# A helical minibinder against a mycobacterial haemophore

The target was a haemophore haem-binding domain-containing protein from Mycobacteroides abscessus, and the sequence used may represent a single domain of it. Its binding site was largely helical, with aliphatic and aromatic side chains interspersed among polar and charged ones.

Target sequence: MQATNSALGIYFDKYPEANAVITDAYLQPESVGASNIRAYFAAHPQQDRELKDIMAPLDDKKRECRTV

Starting sequence of the 93-residue minibinder: SEELEELEEELFEEVQRVMKVIVRSFVRTFARRNMEEVRRRGELSEEVVRLIIRAAKRALRDMVKEYGLEKKAEEVEEFIEELEEIVEKLAKQ

This is the structural model for those sequences.
Amino acid sequence: MQATNSALGIYFDKYPEANAVITDAYLQPESVGASNIRAYFAAHPQQDRELKDIMAPLDDKKRECRTV
Amino acid sequence: SEELEELEEELFEEVQRVMKVIVRSFVRTFARRNMEEVRRRGELSEEVVRLIIRAAKRALRDMVKEYGLEKKAEEVEEFIEELEEIVEKLAKQ
Repeated sequence: MQATNSALGIYFDKYPEANAVITDAYLQPESVGASNIRAYFAAHPQQDRELKDIMAPLDDKKRECRTV
Repeated sequence: SEELEELEEELFEEVQRVMKVIVRSFVRTFARRNMEEVRRRGELSEEVVRLIIRAAKRALRDMVKEYGLEKKAEEVEEFIEELEEIVEKLAKQ
């Protein structure tokens, strides 16, 4: 748990452009923001993988809630 | 059940920790975009602070929906107030 939020902070420091795209998505219509995020990570597959790995423990806990 | 409630509470706490990182990243993004003003004034403008808070509220609502935490509406409203305080504090650094 503590590792996820620390890793996410390091991730955004490492990839400020990804940070900017995600920030802007929340100031735009949902479809525009989603499209821009998709385009960014399609062009940066390693950054996409790294973020997914960082968020995996949170997704695992969501899955755990569904199995109760 | 008590097990489900405990897991949902743990999940919500984790969402809160992630959201605090996200709002710090939002503040950093806007600080980089407004470097001259921040250099001069030592803080982000109130208009920019309101934009950051709007983005944070939307991000939180999306996470609440994504992780199935809609039942925690009162707790989410309390956390929004905490996020606003965090953003305001960071904007004045």

The binder laid its long first helix across the site, from target Cys65 and Val68 at one end to target Asp24 and Leu27 at the other. Its second helix added contacts around target Tyr26 and Lys62. All structures and effects on binding were computed, not measured. Each candidate was compared with the parent sequence, meaning the best design up to that point, and its edits were carried forward only if predicted binding improved.

## The N-terminal half of helix 1

The first candidate changed binder Leu7 to Tyr, and computed binding went down sharply. Leucine had rested against target Glu64 and Cys65. Tyrosine kept these neighbours and also reached target Lys61, forming a hydrogen bond to its backbone, but far away in helix 2, binder Ala55 lost contact with target Tyr26. The bulky ring may have shifted the seating of the binder at a cost that the new hydrogen bond could not repay.

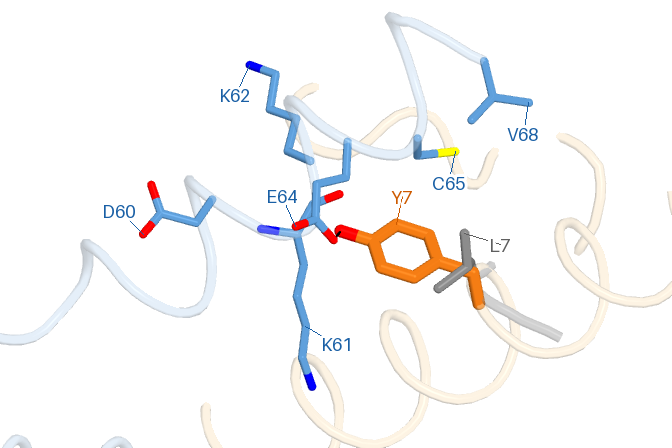
Binder Leu7 to Tyr, with the old side chain in gray, the new one in orange, and target residues including Lys61, Glu64 and Cys65 in blue. In every panel, a dashed line is a polar contact in that particular model; some don't hold up in repeat predictions, and the text doesn't count them.

Changing binder Arg17 to Asn left predicted affinity about the same. Both side chains lay against target Asn5, which suggested that this contact needed neither the length nor the charge of arginine. Binder Asp62 also came close to the similarly charged target Glu30, without an evident net penalty.

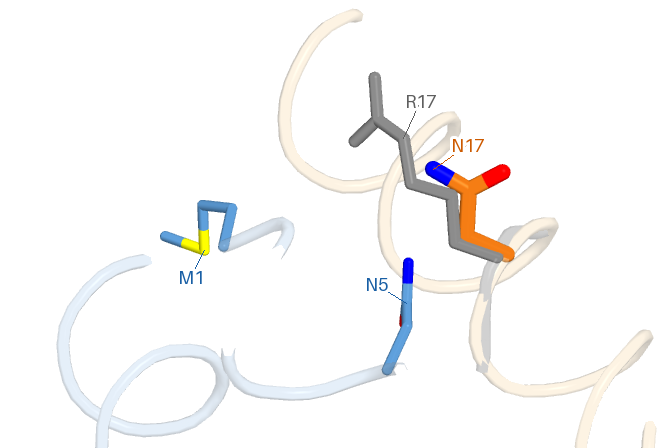
Binder Arg17 to Asn beside target Met1 and Asn5.

Together, the binder edits Leu4 to Val and Leu11 to Glu were predicted to diminish binding greatly. The shorter valine only grazed target Cys65 and Val68, which Leu4 had covered. Glu11 stayed against target Leu58 but exchanged target Lys61 for Lys62, and the salt bridge from binder Glu10 to target Lys61 disappeared. New contacts with target Thr4 and Leu8 did not compensate. Thinner packing and a carboxylate beside a hydrophobic residue were both plausible causes, and the pairing left them unresolved.

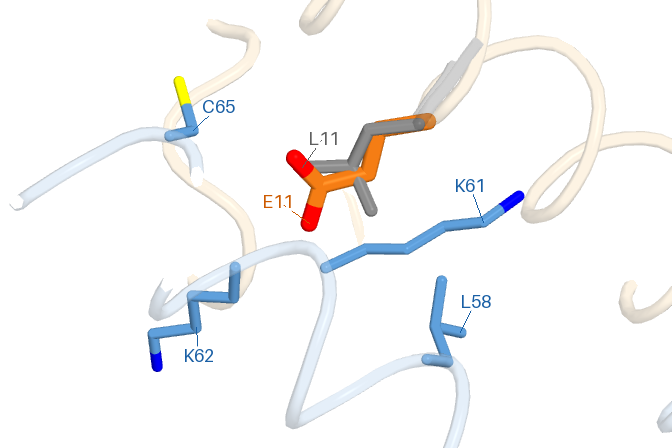
Binder Leu11 to Glu among target Leu58, Lys61, Lys62 and Cys65.

With binder Leu11 changed to Ala and Asp62 to Ser, predicted affinity was lower. Alanine still met target Lys61 but no longer reached Leu58, while Ser62, in helix 2, gave up a faint contact with target Tyr26. Among other rearrangements, binder Val18 met target Leu58 and binder Leu4 left target Cys65. A gap in the hydrophobic packing at position 11 was a reasonable explanation, although neither edit was tested alone.

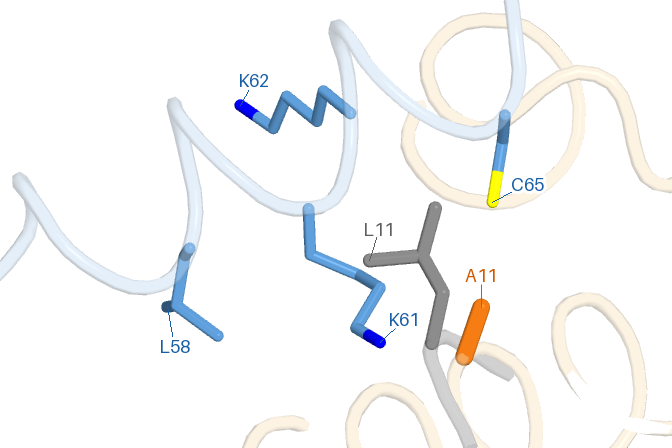
Binder Leu11 to Ala with target Leu58, Lys61, Lys62 and Cys65.

## The two ends of the interface

A candidate combining binder Phe30 to His with Glu66 to Trp showed essentially no change in computed binding. Histidine only brushed target Thr23 and Leu27, where phenylalanine had packed. In helix 2, Trp66 kept the backbone hydrogen bond to target Lys62 but could not keep the salt bridge. Binder Phe26 moved from target Tyr26 to Ile22, and binder Leu11 and Val18 gained contacts with target Lys62 and Leu58, respectively, which may have offset the losses.

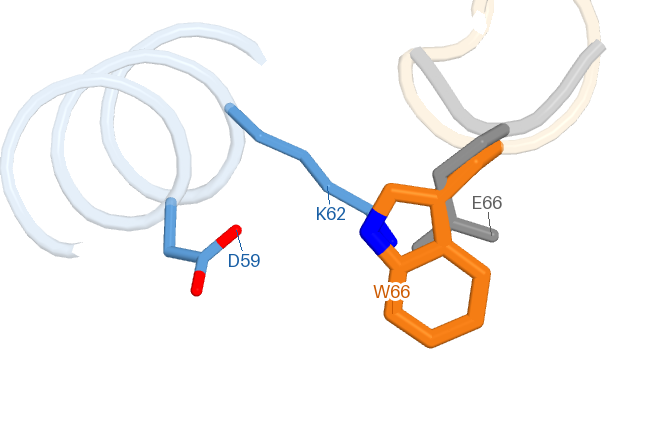
Binder Glu66 to Trp near target Asp59 and Lys62.

The binder edit Arg33 to Met was predicted to diminish binding. Arginine had formed a salt bridge with target Asp24, whereas the uncharged methionine found no lasting partner. The backbone hydrogen bond between binder Ser25 and target Asn19 was also lost, as was the contact of binder Ala55 with target Leu27. A long side chain without the positive charge was apparently not enough.

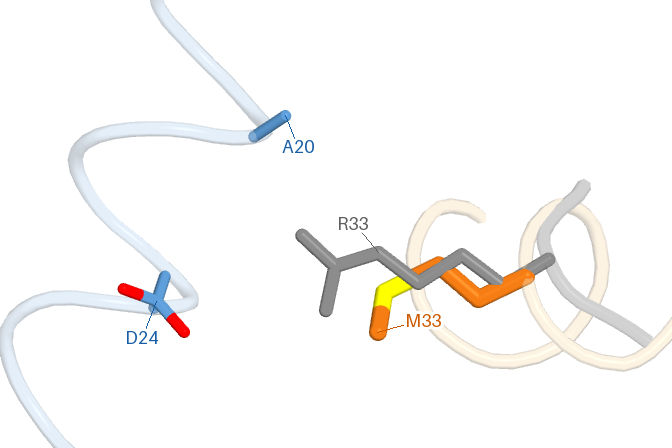
Binder Arg33 to Met opposite target Ala20 and Asp24.

When binder Leu4 was changed to Met, computed binding went down. Leucine, near the start of helix 1, had touched both target Cys65 and Val68, but methionine retained only Val68, and binder Ala55 parted from target Tyr26. Since both residues are hydrophobic, the difference probably lay in shape, with branched leucine fitting better than a flexible, unbranched chain.

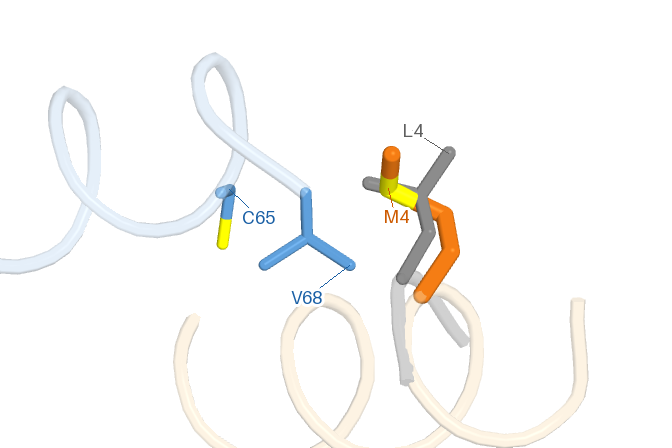
Binder Leu4 to Met beside target Cys65 and Val68.

Predicted affinity was lower for binder Leu7 to Gly. Without a side chain, the position lost target Glu64 and scarcely reached Cys65, and extra packing between binder Tyr67 and target Asp59 did not restore the balance. Glycine also tends to loosen helices, which may have added to the cost.

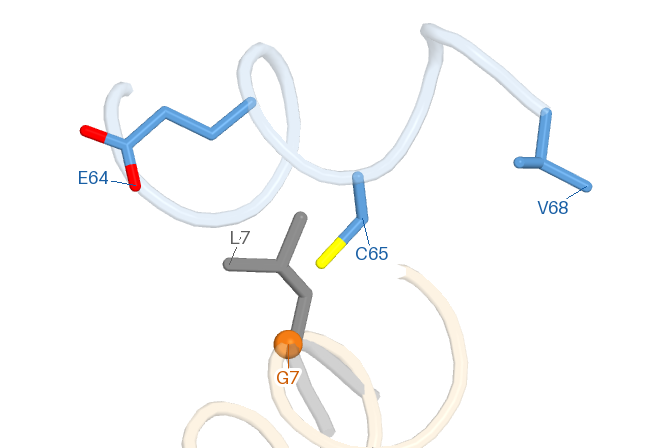
Binder Leu7 to Gly with target Glu64, Cys65 and Val68.

Changing binder Leu7 to Phe was predicted to diminish binding severely. The ring lay on target Cys65 and Val68 instead of Glu64 and Cys65, and binder Ala55 lost target Tyr26, just as it had with tyrosine at position 7. Both aromatic residues fared worse than glycine, suggesting that excess bulk here was more disruptive than an empty space.

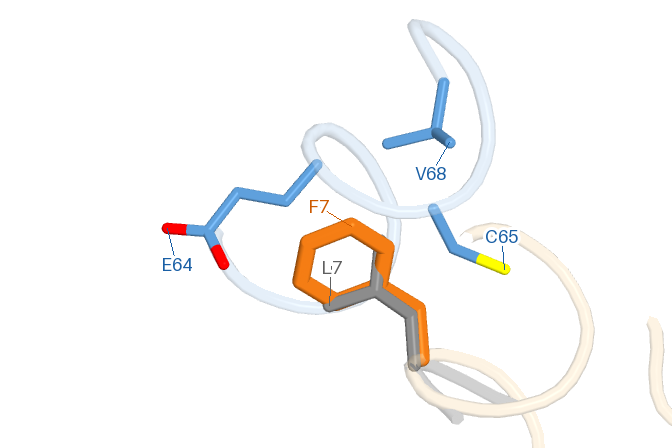
Binder Leu7 to Phe with target Glu64, Cys65 and Val68.

The next candidate paired binder Leu7 to Phe with Phe26 to Tyr, and its predicted affinity was far lower. Phe7 touched target Glu64, Cys65 and Val68. The new binder tyrosine kept target Thr23 but lost the contact with target Tyr26, which instead formed a hydrogen bond with binder Asp62. Nearby, binder Ser25, Thr29 and Ala55 also lost interactions. Because Phe7 alone had already caused a large drop, little could be concluded about the added hydroxyl at position 26.

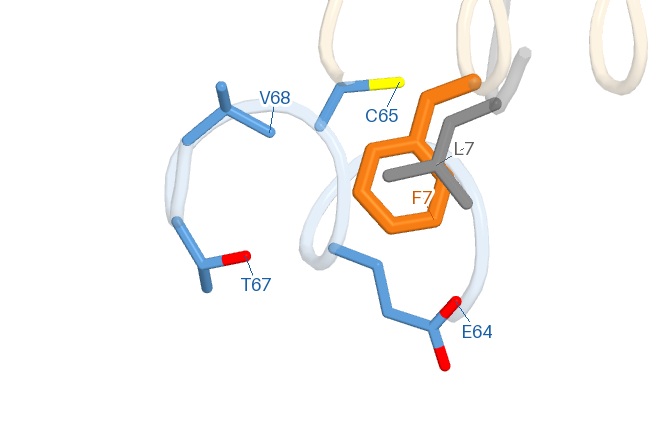
Binder Leu7 to Phe among target Glu64, Cys65, Thr67 and Val68.

Computed binding went down steeply with binder Arg33 to Pro. The salt bridge to target Asp24 vanished, as it had with methionine, but no other contact changed to explain the larger loss. Proline lacks the amide hydrogen needed for helical hydrogen bonding, so it may also have strained this part of helix 1.

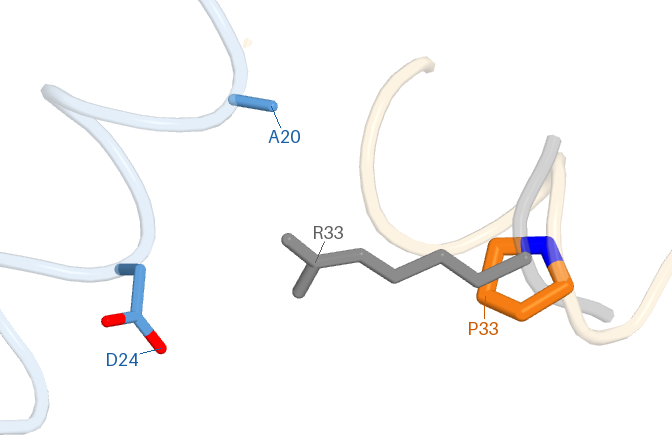
Binder Arg33 to Pro opposite target Ala20 and Asp24.

## The flanks of helix 1

The neighbouring binder edit, Arg32 to His, made little difference to predicted affinity. Arginine had only skimmed target Pro16 and Asn19, and histidine made no consistent contact. Unlike Arg33, this arginine had no salt bridge to the target, so there was probably little to lose.

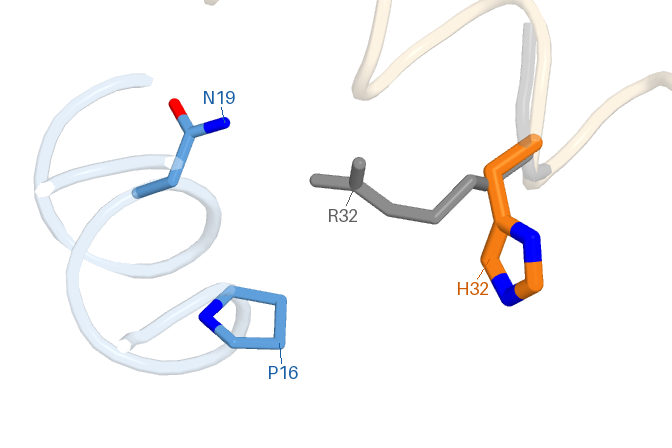
Binder Arg32 to His near target Pro16 and Asn19.

Computed binding held roughly steady when binder Val15 was changed to Trp. Valine had sat against target Leu58, whereas the much larger indole made only glancing contact with it. Elsewhere, binder Arg32 settled against target Pro16. The added hydrophobic surface apparently found no matching surface on the target.

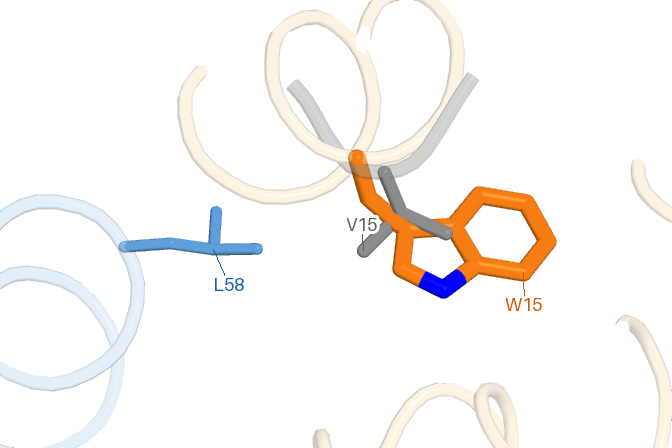
Binder Val15 to Trp beside target Leu58.

Binder Glu8 to Ala, combined with Arg32 to Met, was predicted to diminish binding. Position 8 was only marginally in touch with target Cys65 before and after, and Met32 lost the faint contacts with target Pro16 and Asn19. These small changes did not explain the result. The starting design therefore remained the parent sequence.

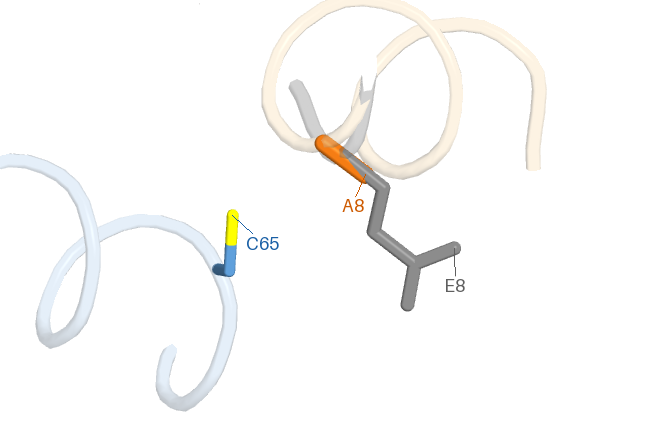
Binder Glu8 to Ala near target Cys65.

## The target's N-terminal helices and the binder scaffold

Changing binder Thr29 to His was predicted to boost binding, and this candidate became the parent sequence. Threonine, in helix 1, had formed a hydrogen bond with target Asn19 while lying against Ala20 and Thr23. Histidine preserved that packing and bonded to target Asp24 instead. The longer imidazole probably gained by reaching a charged acceptor, the same carboxylate that paired with binder Arg33.

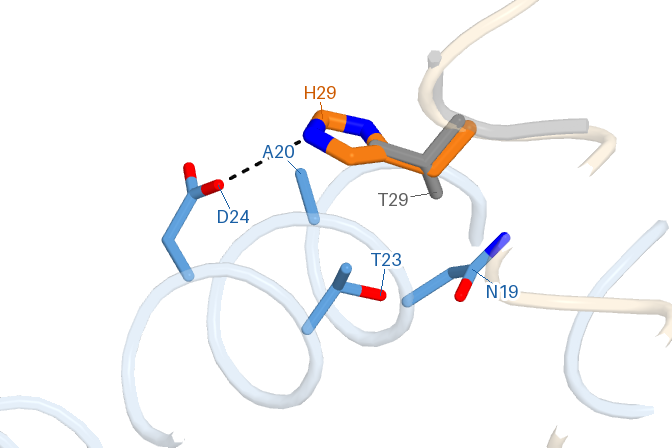
Binder Thr29 to His among target Asn19, Ala20, Thr23 and Asp24.

With His29 in place, binder Ile86 to Leu left computed binding essentially unchanged. The position lay in helix 3, and neither isomer had any persistent contact with the target, consistent with a conservative exchange away from the interface.

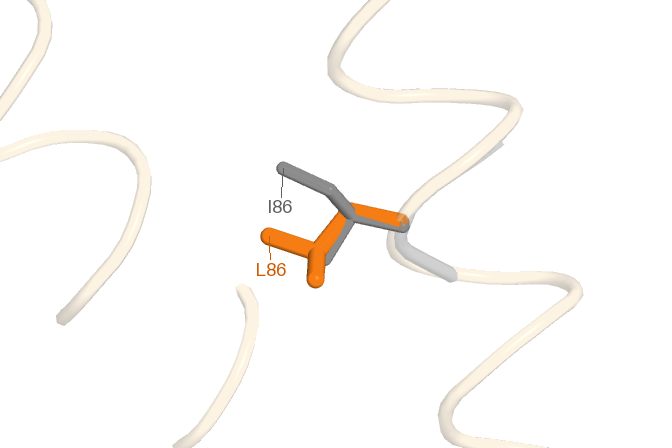
Binder Ile86 to Leu, with no target residue close enough to be drawn.

For binder Arg17 to Tyr, predicted affinity was similar to that of the parent sequence. The ring kept the contact with target Asn5 and added Met1, while binder Ser25 lost its side-chain hydrogen bond to target Asn19. Taken with the earlier asparagine, this suggested a position that accepted quite different chemistries without rewarding them.

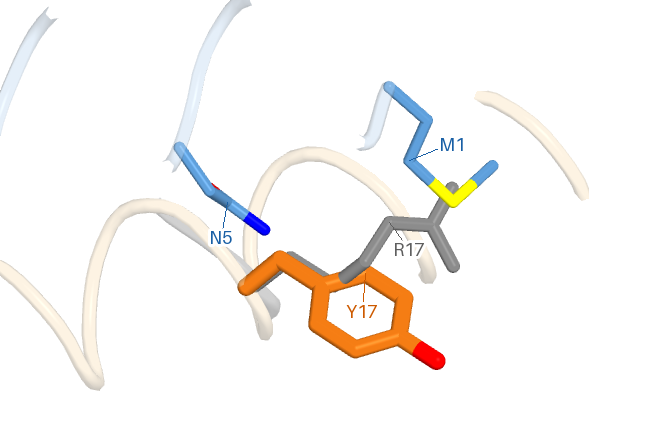
Binder Arg17 to Tyr beside target Met1 and Asn5.

When binder Ser25 was changed to Ala and Phe30 to Met, computed binding went up, and both edits joined His29 in the parent sequence. Alanine retained the packing against target Phe12 and the backbone hydrogen bond to Asn19, giving up only the bond made by the serine hydroxyl. Methionine covered target Thr23 and Leu27 as phenylalanine had, and binder Phe26 gained contact with target Ile22. Alanine's preference for helices or methionine's flexibility may have allowed a closer fit, but neither edit could be credited separately.

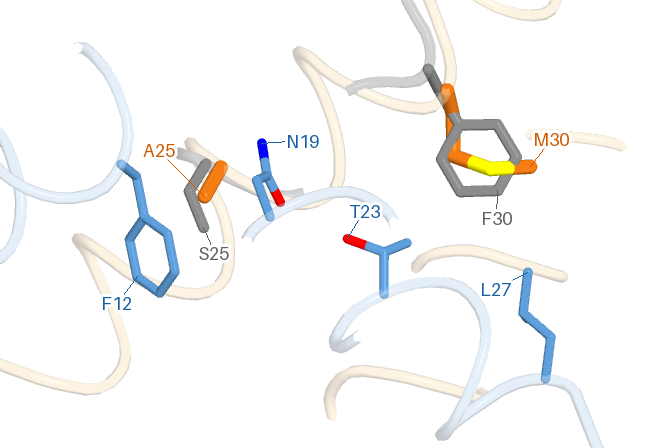
Binder Ser25 to Ala and Phe30 to Met with target Phe12, Asn19, Thr23 and Leu27.

A candidate carrying binder Ala25 to Leu and Arg54 to His had lower predicted affinity. Leucine kept the contacts of alanine and added packing against target Asn19. In helix 2, His54 lightly touched target Tyr26, where arginine had made no stable contact. Binder His29 gained packing against target Asp24, but binder Arg17 lost target Asn5. The larger residue at position 25 may have nudged helix 1 out of place, although an effect of His54 could not be excluded.

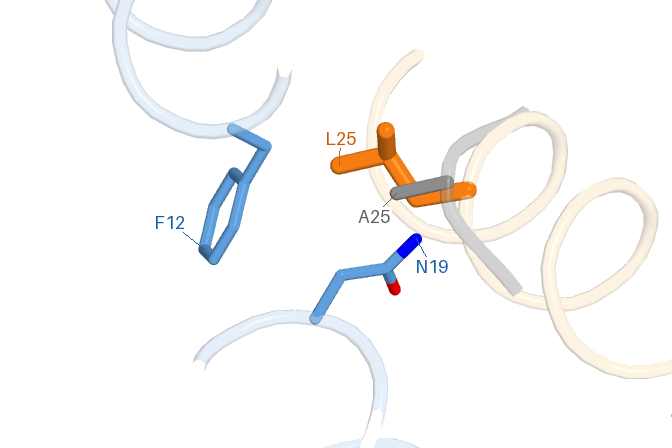
Binder Ala25 to Leu beside target Phe12 and Asn19.

## The interface as a whole

The best design overall carried Ser25 to Ala, Thr29 to His and Phe30 to Met. Its predicted affinity was much higher than that of the starting design, and its interface was modelled with confidence.

Final sequence: SEELEELEEELFEEVQRVMKVIVRAFVRHMARRNMEEVRRRGELSEEVVRLIIRAAKRALRDMVKEYGLEKKAEEVEEFIEELEEIVEKLAKQ

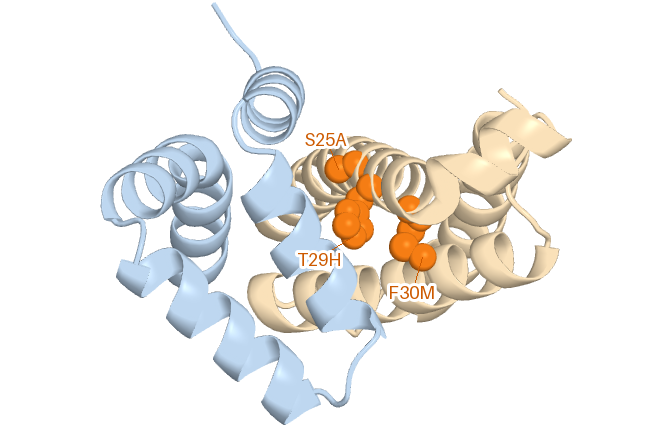
The whole final complex, with the target in pale blue, the binder in pale orange, and the side chains that differ from the start as orange spheres.

Along the target's C-terminal stretch, from Leu58 to Val68, the predictions favored leucines at binder positions 4, 7 and 11. The evidence was strongest at position 7, where aromatic rings and glycine both diminished predicted binding. Methionine was a poorer choice at position 4, while the case against a small or acidic residue at 11 rested on paired edits.

At target Asp24, the predictions favored a hydrogen-bonding histidine at binder position 29 and a positively charged arginine at 33, where methionine and especially proline were disfavored. Nearby, they preferred the combination of a small alanine at 25, against target Phe12, with methionine at 30, against target Thr23 and Leu27. Binder positions 15 and 17 tolerated the replacements tried.

The modelled interface also included binder Phe26, Ala55, Arg58 and Ala59 around target Tyr26, binder Tyr67 against target Leu58 and Lys62, and salt bridges from binder Glu10, Arg28 and Glu66 to target Lys61, Asp13 and Lys62, respectively, though none of these binder residues was edited alone. Overall, the predictions favored an unbroken helix with closely fitted aliphatic side chains at one end and polar partners for target Asp24 at the other, while avoiding aromatic bulk at position 7 and loss of the charge at 33.